Researcher: The target is a bacterial gamma-glutamylcyclotransferase AIG2-like domain-containing protein: MNTELLFSYGTLRLPEVQRNTFGRELDGRPDAIIGYDLDYVTITDPEVVALSGSDRHPILRPSAAPDAAVSGTVFAISTAELAAADDYEVDAYRRISVPLRSGARAWVYVFAE

The starting binder is a nanobody, numbered sequentially rather than by an antibody scheme: QVQLQESGGGLVQPGGSLRLSCSASGSIFRHAIMGWYRQALGKQRELVANIFSYGDTDYIDSVKGRFTISRDNAKNMVYLQMNSLKPEDTAVYFCNAERGILASPLGPADYWGQGTQVTVSS

In silico complex, binder last:
Amino acid sequence: MNTELLFSYGTLRLPEVQRNTFGRELDGRPDAIIGYDLDYVTITDPEVVALSGSDRHPILRPSAAPDAAVSGTVFAISTAELAAADDYEVDAYRRISVPLRSGARAWVYVFAE
Amino acid sequence: QVQLQESGGGLVQPGGSLRLSCSASGSIFRHAIMGWYRQALGKQRELVANIFSYGDTDYIDSVKGRFTISRDNAKNMVYLQMNSLKPEDTAVYFCNAERGILASPLGPADYWGQGTQVTVSS
Repeated sequence: MNTELLFSYGTLRLPEVQRNTFGRELDGRPDAIIGYDLDYVTITDPEVVALSGSDRHPILRPSAAPDAAVSGTVFAISTAELAAADDYEVDAYRRISVPLRSGARAWVYVFAE
Repeated sequence: QVQLQESGGGLVQPGGSLRLSCSASGSIFRHAIMGWYRQALGKQRELVANIFSYGDTDYIDSVKGRFTISRDNAKNMVYLQMNSLKPEDTAVYFCNAERGILASPLGPADYWGQGTQVTVSS
């Protein structure tokens, strides 16, 4: 199976969430997304608000600032595990490929405007 | 609106059995960690059992071998089979769903039912 990199700045870093999403705990390494700023948008979709507990949801916006970065954790997972994460995540989010400070590229879920 | 509804509580003699049920909306139930918590009079709410979306279960030591948590994903139901009940099991039992968005920095949210009373006669 091919190895995929998945980046998280929040919920996926919790071992209980990892167990629930993948059936195992993951090994993570600190890293950062480069070339983006983390921003928030207001979402009114009742299902998304109910599942998140908030009407404020993260979105990544490209940034030209030389030090633009979003800190988080990167995990190595299988292609099958990436499919499981896609199934877990709500439809309002989509997966994009982003460059990391370490030089690798990783997947991250972002709100789909 | 979050909709978790417990049923199956009641009065039972020591050594007896009860089966608690919890129905949840499909959007909450899908991929949720489902659980049962209990709160005895004058005490803090405590975990009893969790069941993960993949079927793994965790129990507190005091109920291992006596209680069984299960889920029916087709019916969006979670159950707690309680056998060999003891007076110390007397409490309000709450269904819990823990569900979040992987992209969110806020961590998962907890959703609670109204609770169902279980009384094991003294």

Where do they meet?

Modeller: The binder's CDR1 and CDR2 lie against the target's R19 to F22, with CDR1 also reaching D87 and Y88. CDR3 runs past the target's T11, E89 and Y93. All structures and binding effects here are predictions, with no binder made or tested. Each mutant is compared with the reference, the best design so far.

Researcher: What does S27->R do in CDR1?

Modeller: S27 only grazes the target's E47 and L51. The substitution is predicted to leave binding about the same. Arginine finds no steady partner despite the nearby glutamate, so the starting design remains the reference.

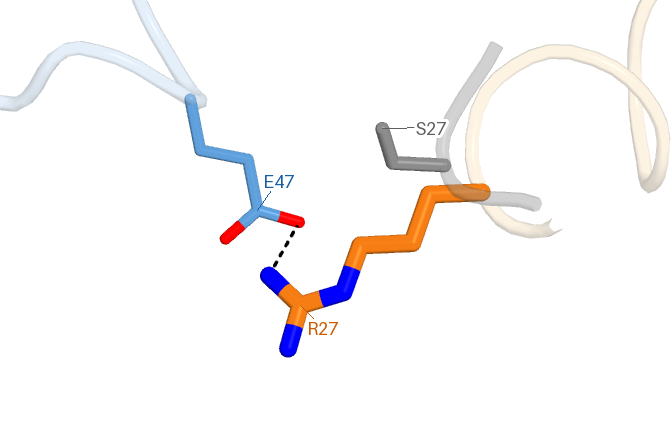
S27->R beside the target's E47, with the old side chain gray, the new one orange and target residues blue. The close-ups each come from a single predicted structure, whose polar contacts are dashed; the text follows the consensus of the predictions, so the two can differ.

Researcher: And A32->D, also in CDR1?

Modeller: A32 brushes the target's N20. Predicted binding hardly changes, and the aspartate is equally peripheral. Elsewhere, contacts shuffle without net benefit: the binder's R99, for example, trades a hydrogen bond to the target's Y88 backbone for one to L51.

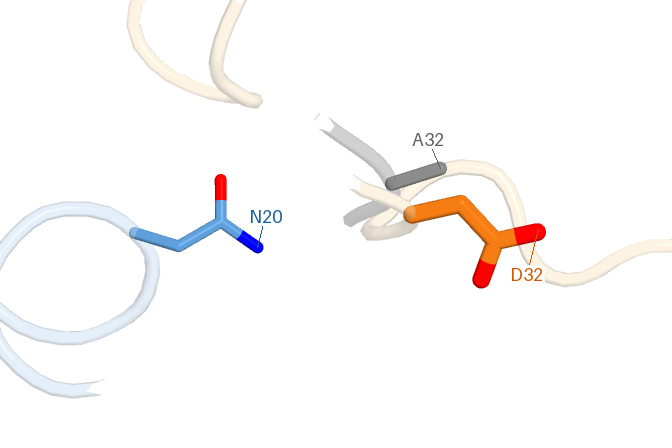
A32->D near the target's N20.

Researcher: What about I101->H in CDR3?

Modeller: I101 packs against the target's S52, V90 and Y93, and its backbone hydrogen-bonds to T11. Histidine is predicted to diminish binding. The mutant has no reliable placement, so its contacts are unknown, but a polar ring may suit this largely hydrophobic patch poorly.

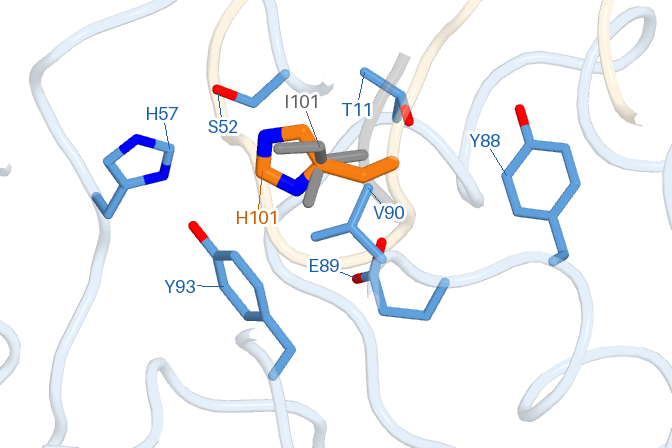
I101->H among the target's T11, S52, V90 and Y93.

Researcher: How does S53->T fare in CDR2?

Modeller: S53 hydrogen-bonds with the target's N20 through both backbone and side chain. No real change in binding is expected. Threonine keeps the hydroxyl and those bonds and adds some packing on N20, while the binder's H31 loses a hydrogen bond to the target's D87. The serine stays.

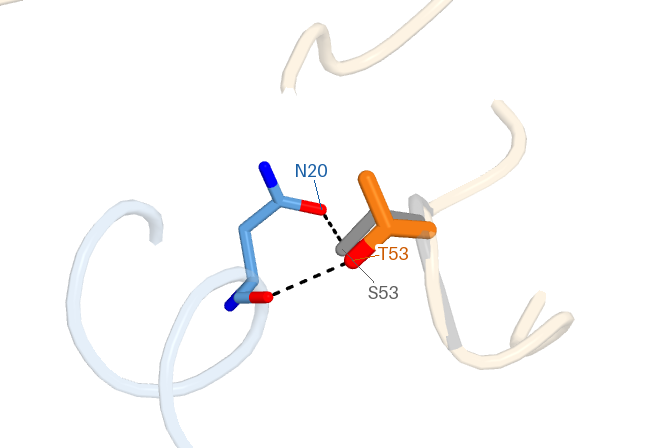
S53->T with the target's N20.

Researcher: What happens with L102->R in CDR3?

Modeller: L102 rests on the target's A85, Y88 and E89, with a backbone hydrogen bond to E89. This substitution is predicted to diminish binding sharply, and the complex becomes uncertain. Leucine probably fills a snug space where a long, charged side chain is costly, even with a glutamate close by.

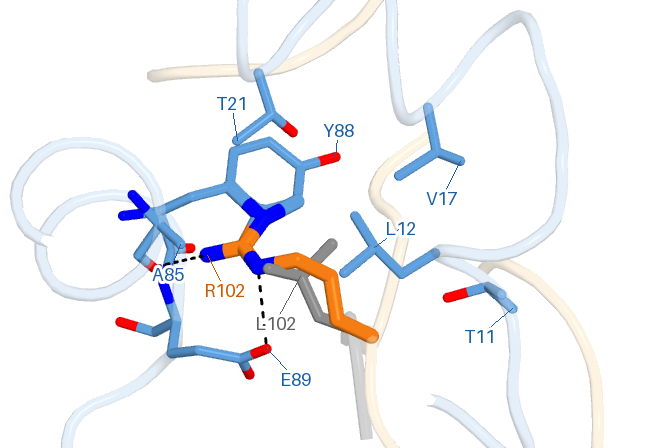
L102->R among the target's T11, L12, A85, Y88 and E89.

Researcher: And G107->D, further along that loop?

Modeller: G107 makes only glancing contact with the target's T11 and L14. Even so, aspartate is predicted to diminish binding, and no dependable arrangement emerges. Such light contacts don't explain this; the loop may need glycine's small size or backbone freedom.

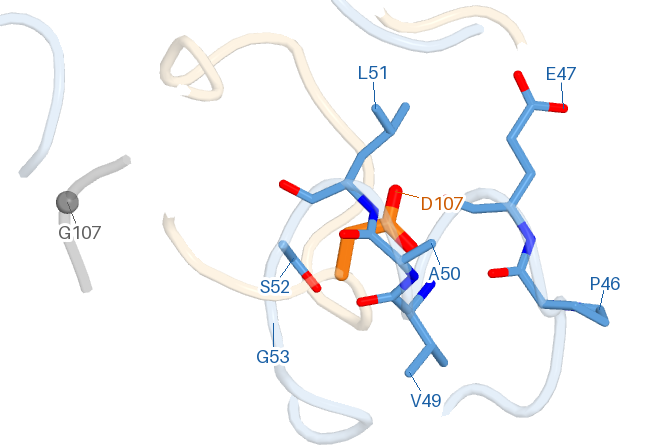
G107->D, laid onto the reference's pose, near the target's E47, A50, L51 and S52.

Researcher: What of its neighbour, P108->I?

Modeller: P108 sits against the target's T11 and L14. Binding is predicted to hold about level. Isoleucine keeps L14 and exchanges T11 for E16 and V17, while the binder's H31 loses a hydrogen bond to the target's D87. Another aliphatic side chain seems acceptable, but the reference keeps proline.

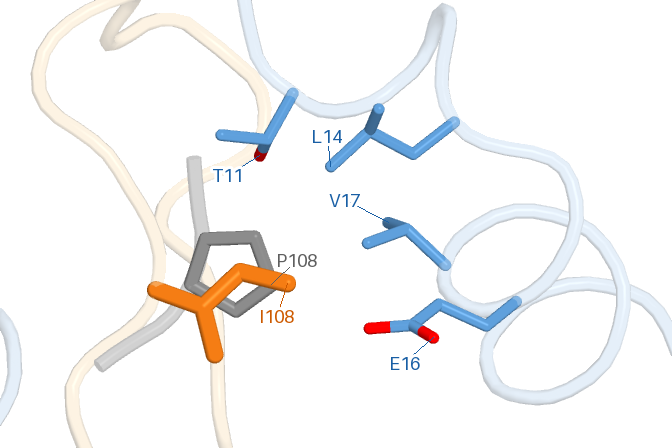
P108->I with the target's T11, L14, E16 and V17.

Researcher: How about I101->F?

Modeller: This replaces the isoleucine lying on the target's S52, V90 and Y93, and predicted binding is essentially unchanged. Phenylalanine retains those contacts and the backbone bond to T11, and also reaches V48, L51, H57 and E89. A ring apparently fits, which points to polarity as histidine's problem. The wider contact brings no advantage, so isoleucine stays.

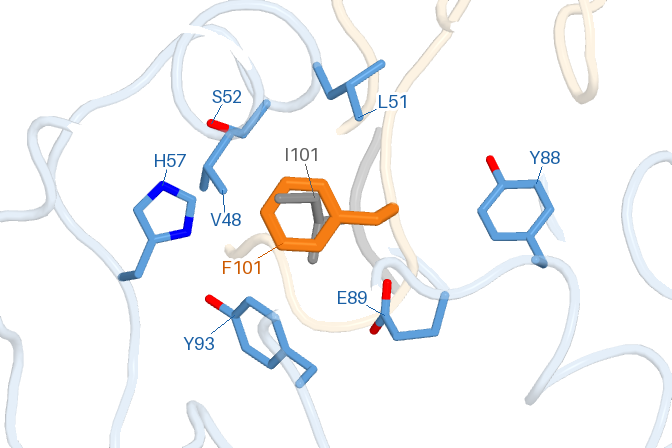
I101->F among the target's V48, L51, S52, H57 and Y93.

Researcher: What does A103->L do in CDR3?

Modeller: A103 nestles against the target's Y93 and Y109, and its backbone hydrogen-bonds to E89. Leucine is predicted to diminish binding, leaving the binder's position in doubt. The tyrosines probably leave room for little more than a methyl group.

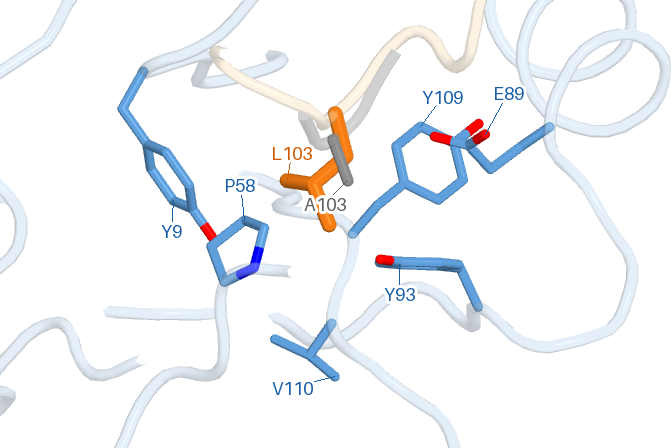
A103->L near the target's E89, Y93 and Y109.

Researcher: And L106->R in the same loop?

Modeller: L106 skims the target's T11 and S54. The substitution is predicted to diminish binding and gives no trustworthy structure. Those faint contacts offer no clear explanation.

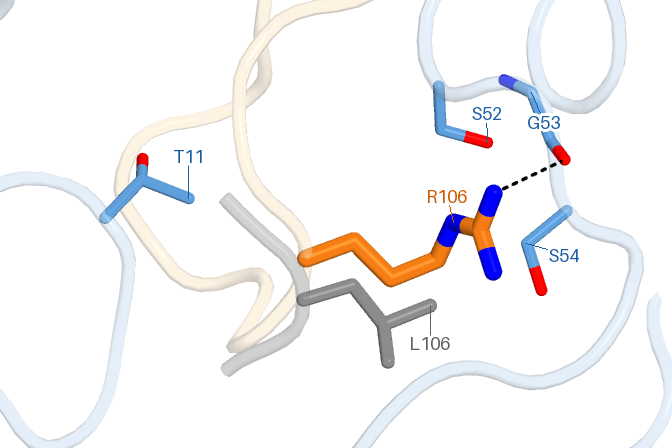
L106->R beside the target's T11, S52, G53 and S54.

Researcher: What about P108->Y?

Modeller: Here the proline on the target's T11 and L14 gives way to a large aromatic ring. That is predicted to diminish binding, with the docking unresolved. Since isoleucine is tolerated, tyrosine's bulk or shape is a likelier cause than the loss of proline's rigidity.

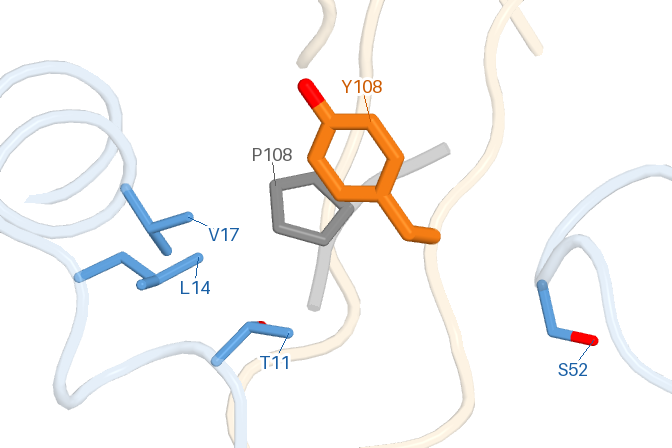
P108->Y near the target's T11, L14, V17 and S52.

Researcher: How does G100->L fare in CDR3?

Modeller: G100 hydrogen-bonds through its backbone to the target's Y88. Leucine is predicted to diminish binding, and the mutant cannot be placed with confidence. Its branched shape may fit poorly here, though a backbone contact alone doesn't establish why.

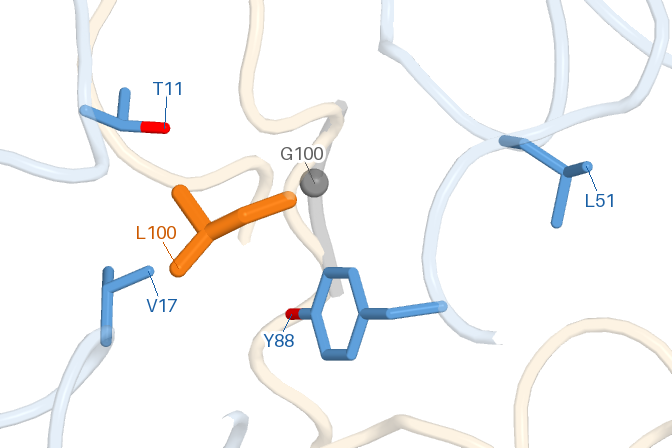
G100->L among the target's T11, V17, L51 and Y88.

Researcher: And P108->H?

Modeller: The same proline, packed on the target's T11 and L14, becomes histidine. This is predicted to diminish binding, and the geometry is uncertain. Together with tyrosine and isoleucine, it suggests that the spot prefers aliphatic side chains to flat rings with polar groups.

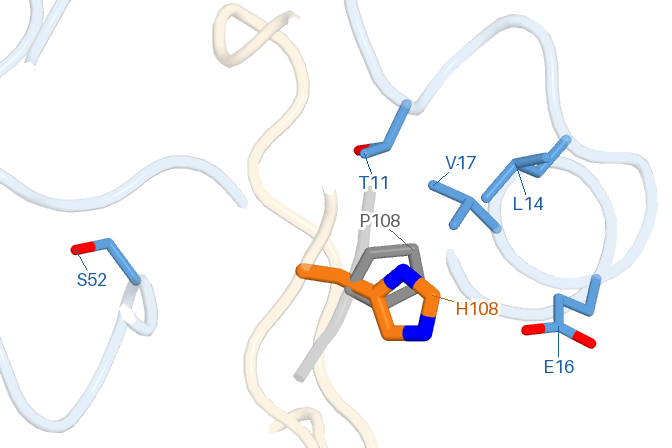
P108->H near the target's T11, L14, E16 and V17.

Researcher: What does F52->Q do in CDR2?

Modeller: F52 lies across the target's R19 and N20. Glutamine is predicted to diminish binding, with no convincing complex to inspect. An aromatic face can cover arginine and asparagine side chains, and a flexible amide probably cannot replace that surface.

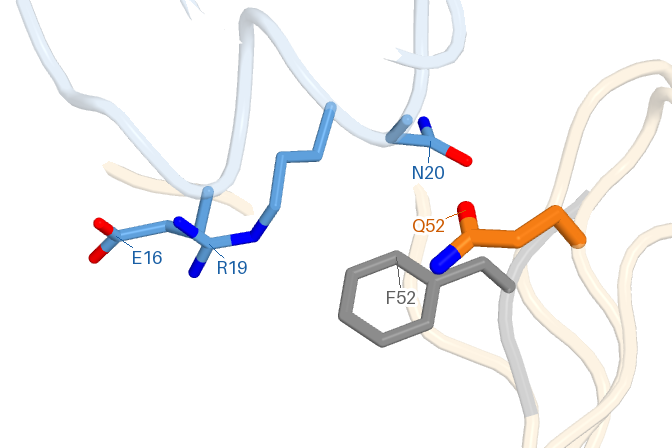
F52->Q with the target's E16, R19 and N20.

Researcher: What about S104->K in CDR3?

Modeller: S104 uses its backbone to hydrogen-bond with the target's T11. Lysine is predicted to diminish binding, and where the mutant sits is unclear. Backbone bonding requires a close approach, which a long, charged side chain may obstruct.

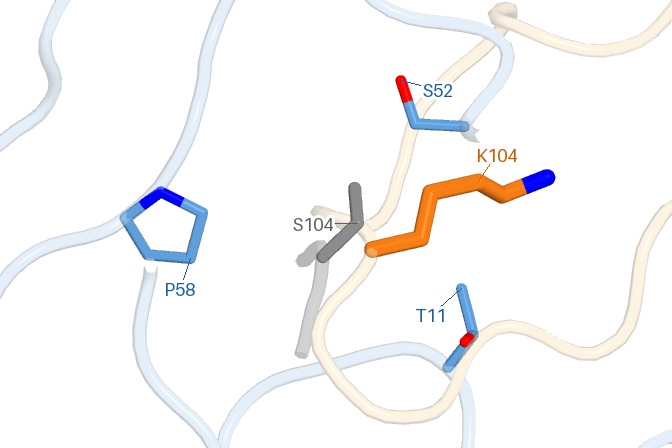
S104->K near the target's T11, S52 and P58.

Researcher: And L102->P?

Modeller: This removes the leucine packed on the target's A85, Y88 and E89, whose backbone also bonds to E89. Proline is predicted to diminish binding, though less severely than arginine, and its pose is likewise doubtful. It has less reach, constrains the backbone and lacks an amide hydrogen. Both results suggest that leucine's fit matters.

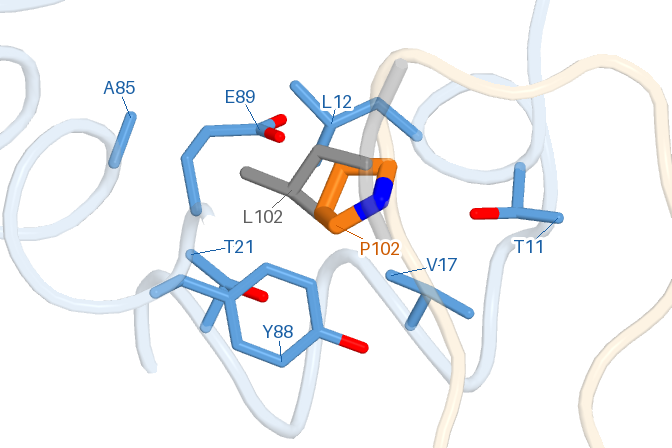
L102->P among the target's T11, L12, A85, Y88 and E89.

Researcher: What happens with Y54->L in CDR2?

Modeller: Y54 packs on the target's N20, T21 and F22 and hydrogen-bonds to the T21 backbone. Leucine is predicted to boost binding, so this mutant becomes the reference. It touches only F22, while the binder's D56 gains a salt bridge with the target's R19. The smaller side chain may let CDR2 settle closer to R19, outweighing the lost contacts.

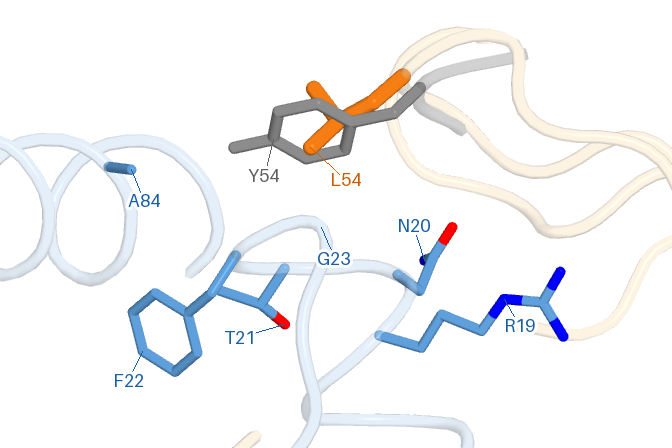
Y54->L with the target's R19, N20, T21 and F22.

Researcher: How does G100->Y fare on that background?

Modeller: In this reference, G100 has only slight contact with the target's L51 and Y88. The substitution is predicted to boost binding and joins L54 in the new reference. Tyrosine packs on the target's T11, V17, N20 and Y88, hydrogen-bonds to N20 and T21, and bonds to Y88 through its backbone. Other contacts shift, with the binder's I33 reaching the target's E16 and R99 losing its bond to Y88. A flat ring with a polar tip may fill this space as leucine cannot, although the leucine mutant still has Y54, so the comparison is imperfect.

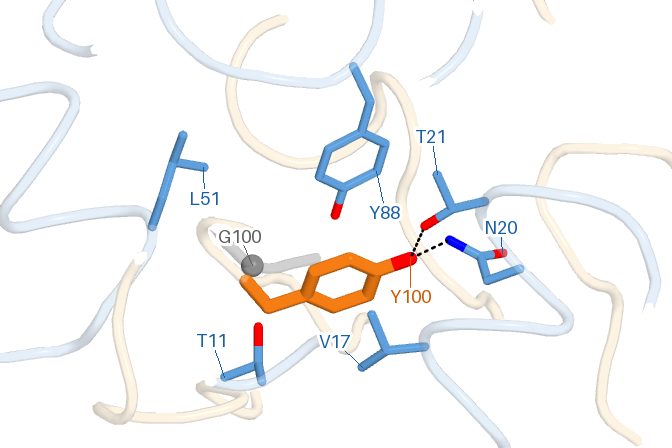
G100->Y among the target's T11, V17, N20, T21 and Y88.

Researcher: And E98->R in CDR3?

Modeller: E98 sits close to the target's E16, negative against negative. Arginine is predicted to boost binding and is kept. It forms a salt bridge with E16, so the gain probably comes from turning repulsion into attraction. The binder's H31 also regains contacts with the target's D87, while its Y100 leaves the target's N20 and T21 and picks up L14.

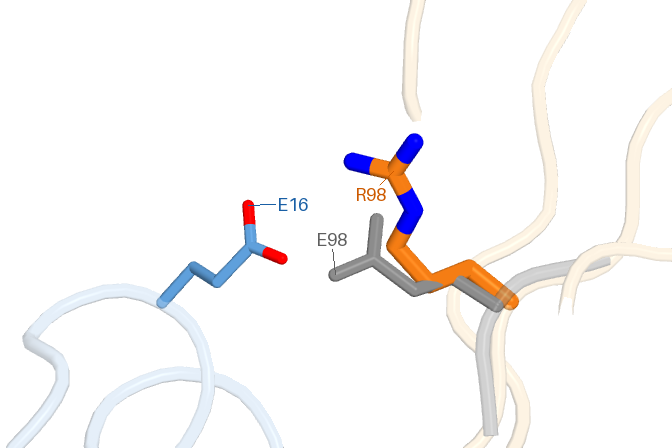
E98->R with the target's E16.

Researcher: Which design is best overall?

Modeller: The one combining Y54->L, G100->Y and E98->R. Its interface is modelled confidently, and it is predicted to bind far better than the start. Its sequence is: QVQLQESGGGLVQPGGSLRLSCSASGSIFRHAIMGWYRQALGKQRELVANIFSLGDTDYIDSVKGRFTISRDNAKNMVYLQMNSLKPEDTAVYFCNARRYILASPLGPADYWGQGTQVTVSS

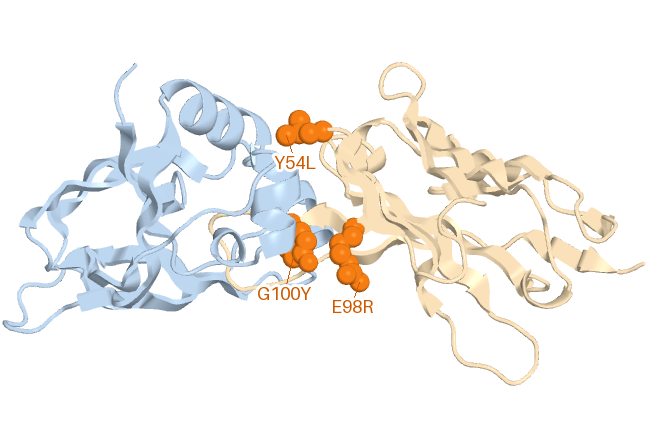
The final complex, with the target pale blue, the binder pale orange and side chains that differ from the start as orange spheres.

Researcher: So what does this target want from a binder?

Modeller: The predictions favor matched charges: the binder's R98 against the target's E16, D56 and D58 against R19, and R30 against D87. Around the target's N20, they favor the binder's aromatic F52, hydrogen bonds from H31 and a small hydroxyl side chain at 53, with L54 resting on the target's F22.

In CDR3, they favor Y100, which ends up packed on the target's T11, L14, E16 and V17 and hydrogen-bonded to E16. The loop also appears to need a hydrophobic residue at 101, leucine at 102, and small residues at 103 and 104, where its backbone bonds to the target's E89 and T11. L106 and G107 are best kept, with proline or isoleucine at 108.

They argue against a negative charge at 98, leucine at 100 or 103, histidine at 101, proline at 102, and tyrosine or histidine at 108. Added charges at 102, 104, 106 and 107 are also disfavored, even where the original residue has little visible contact.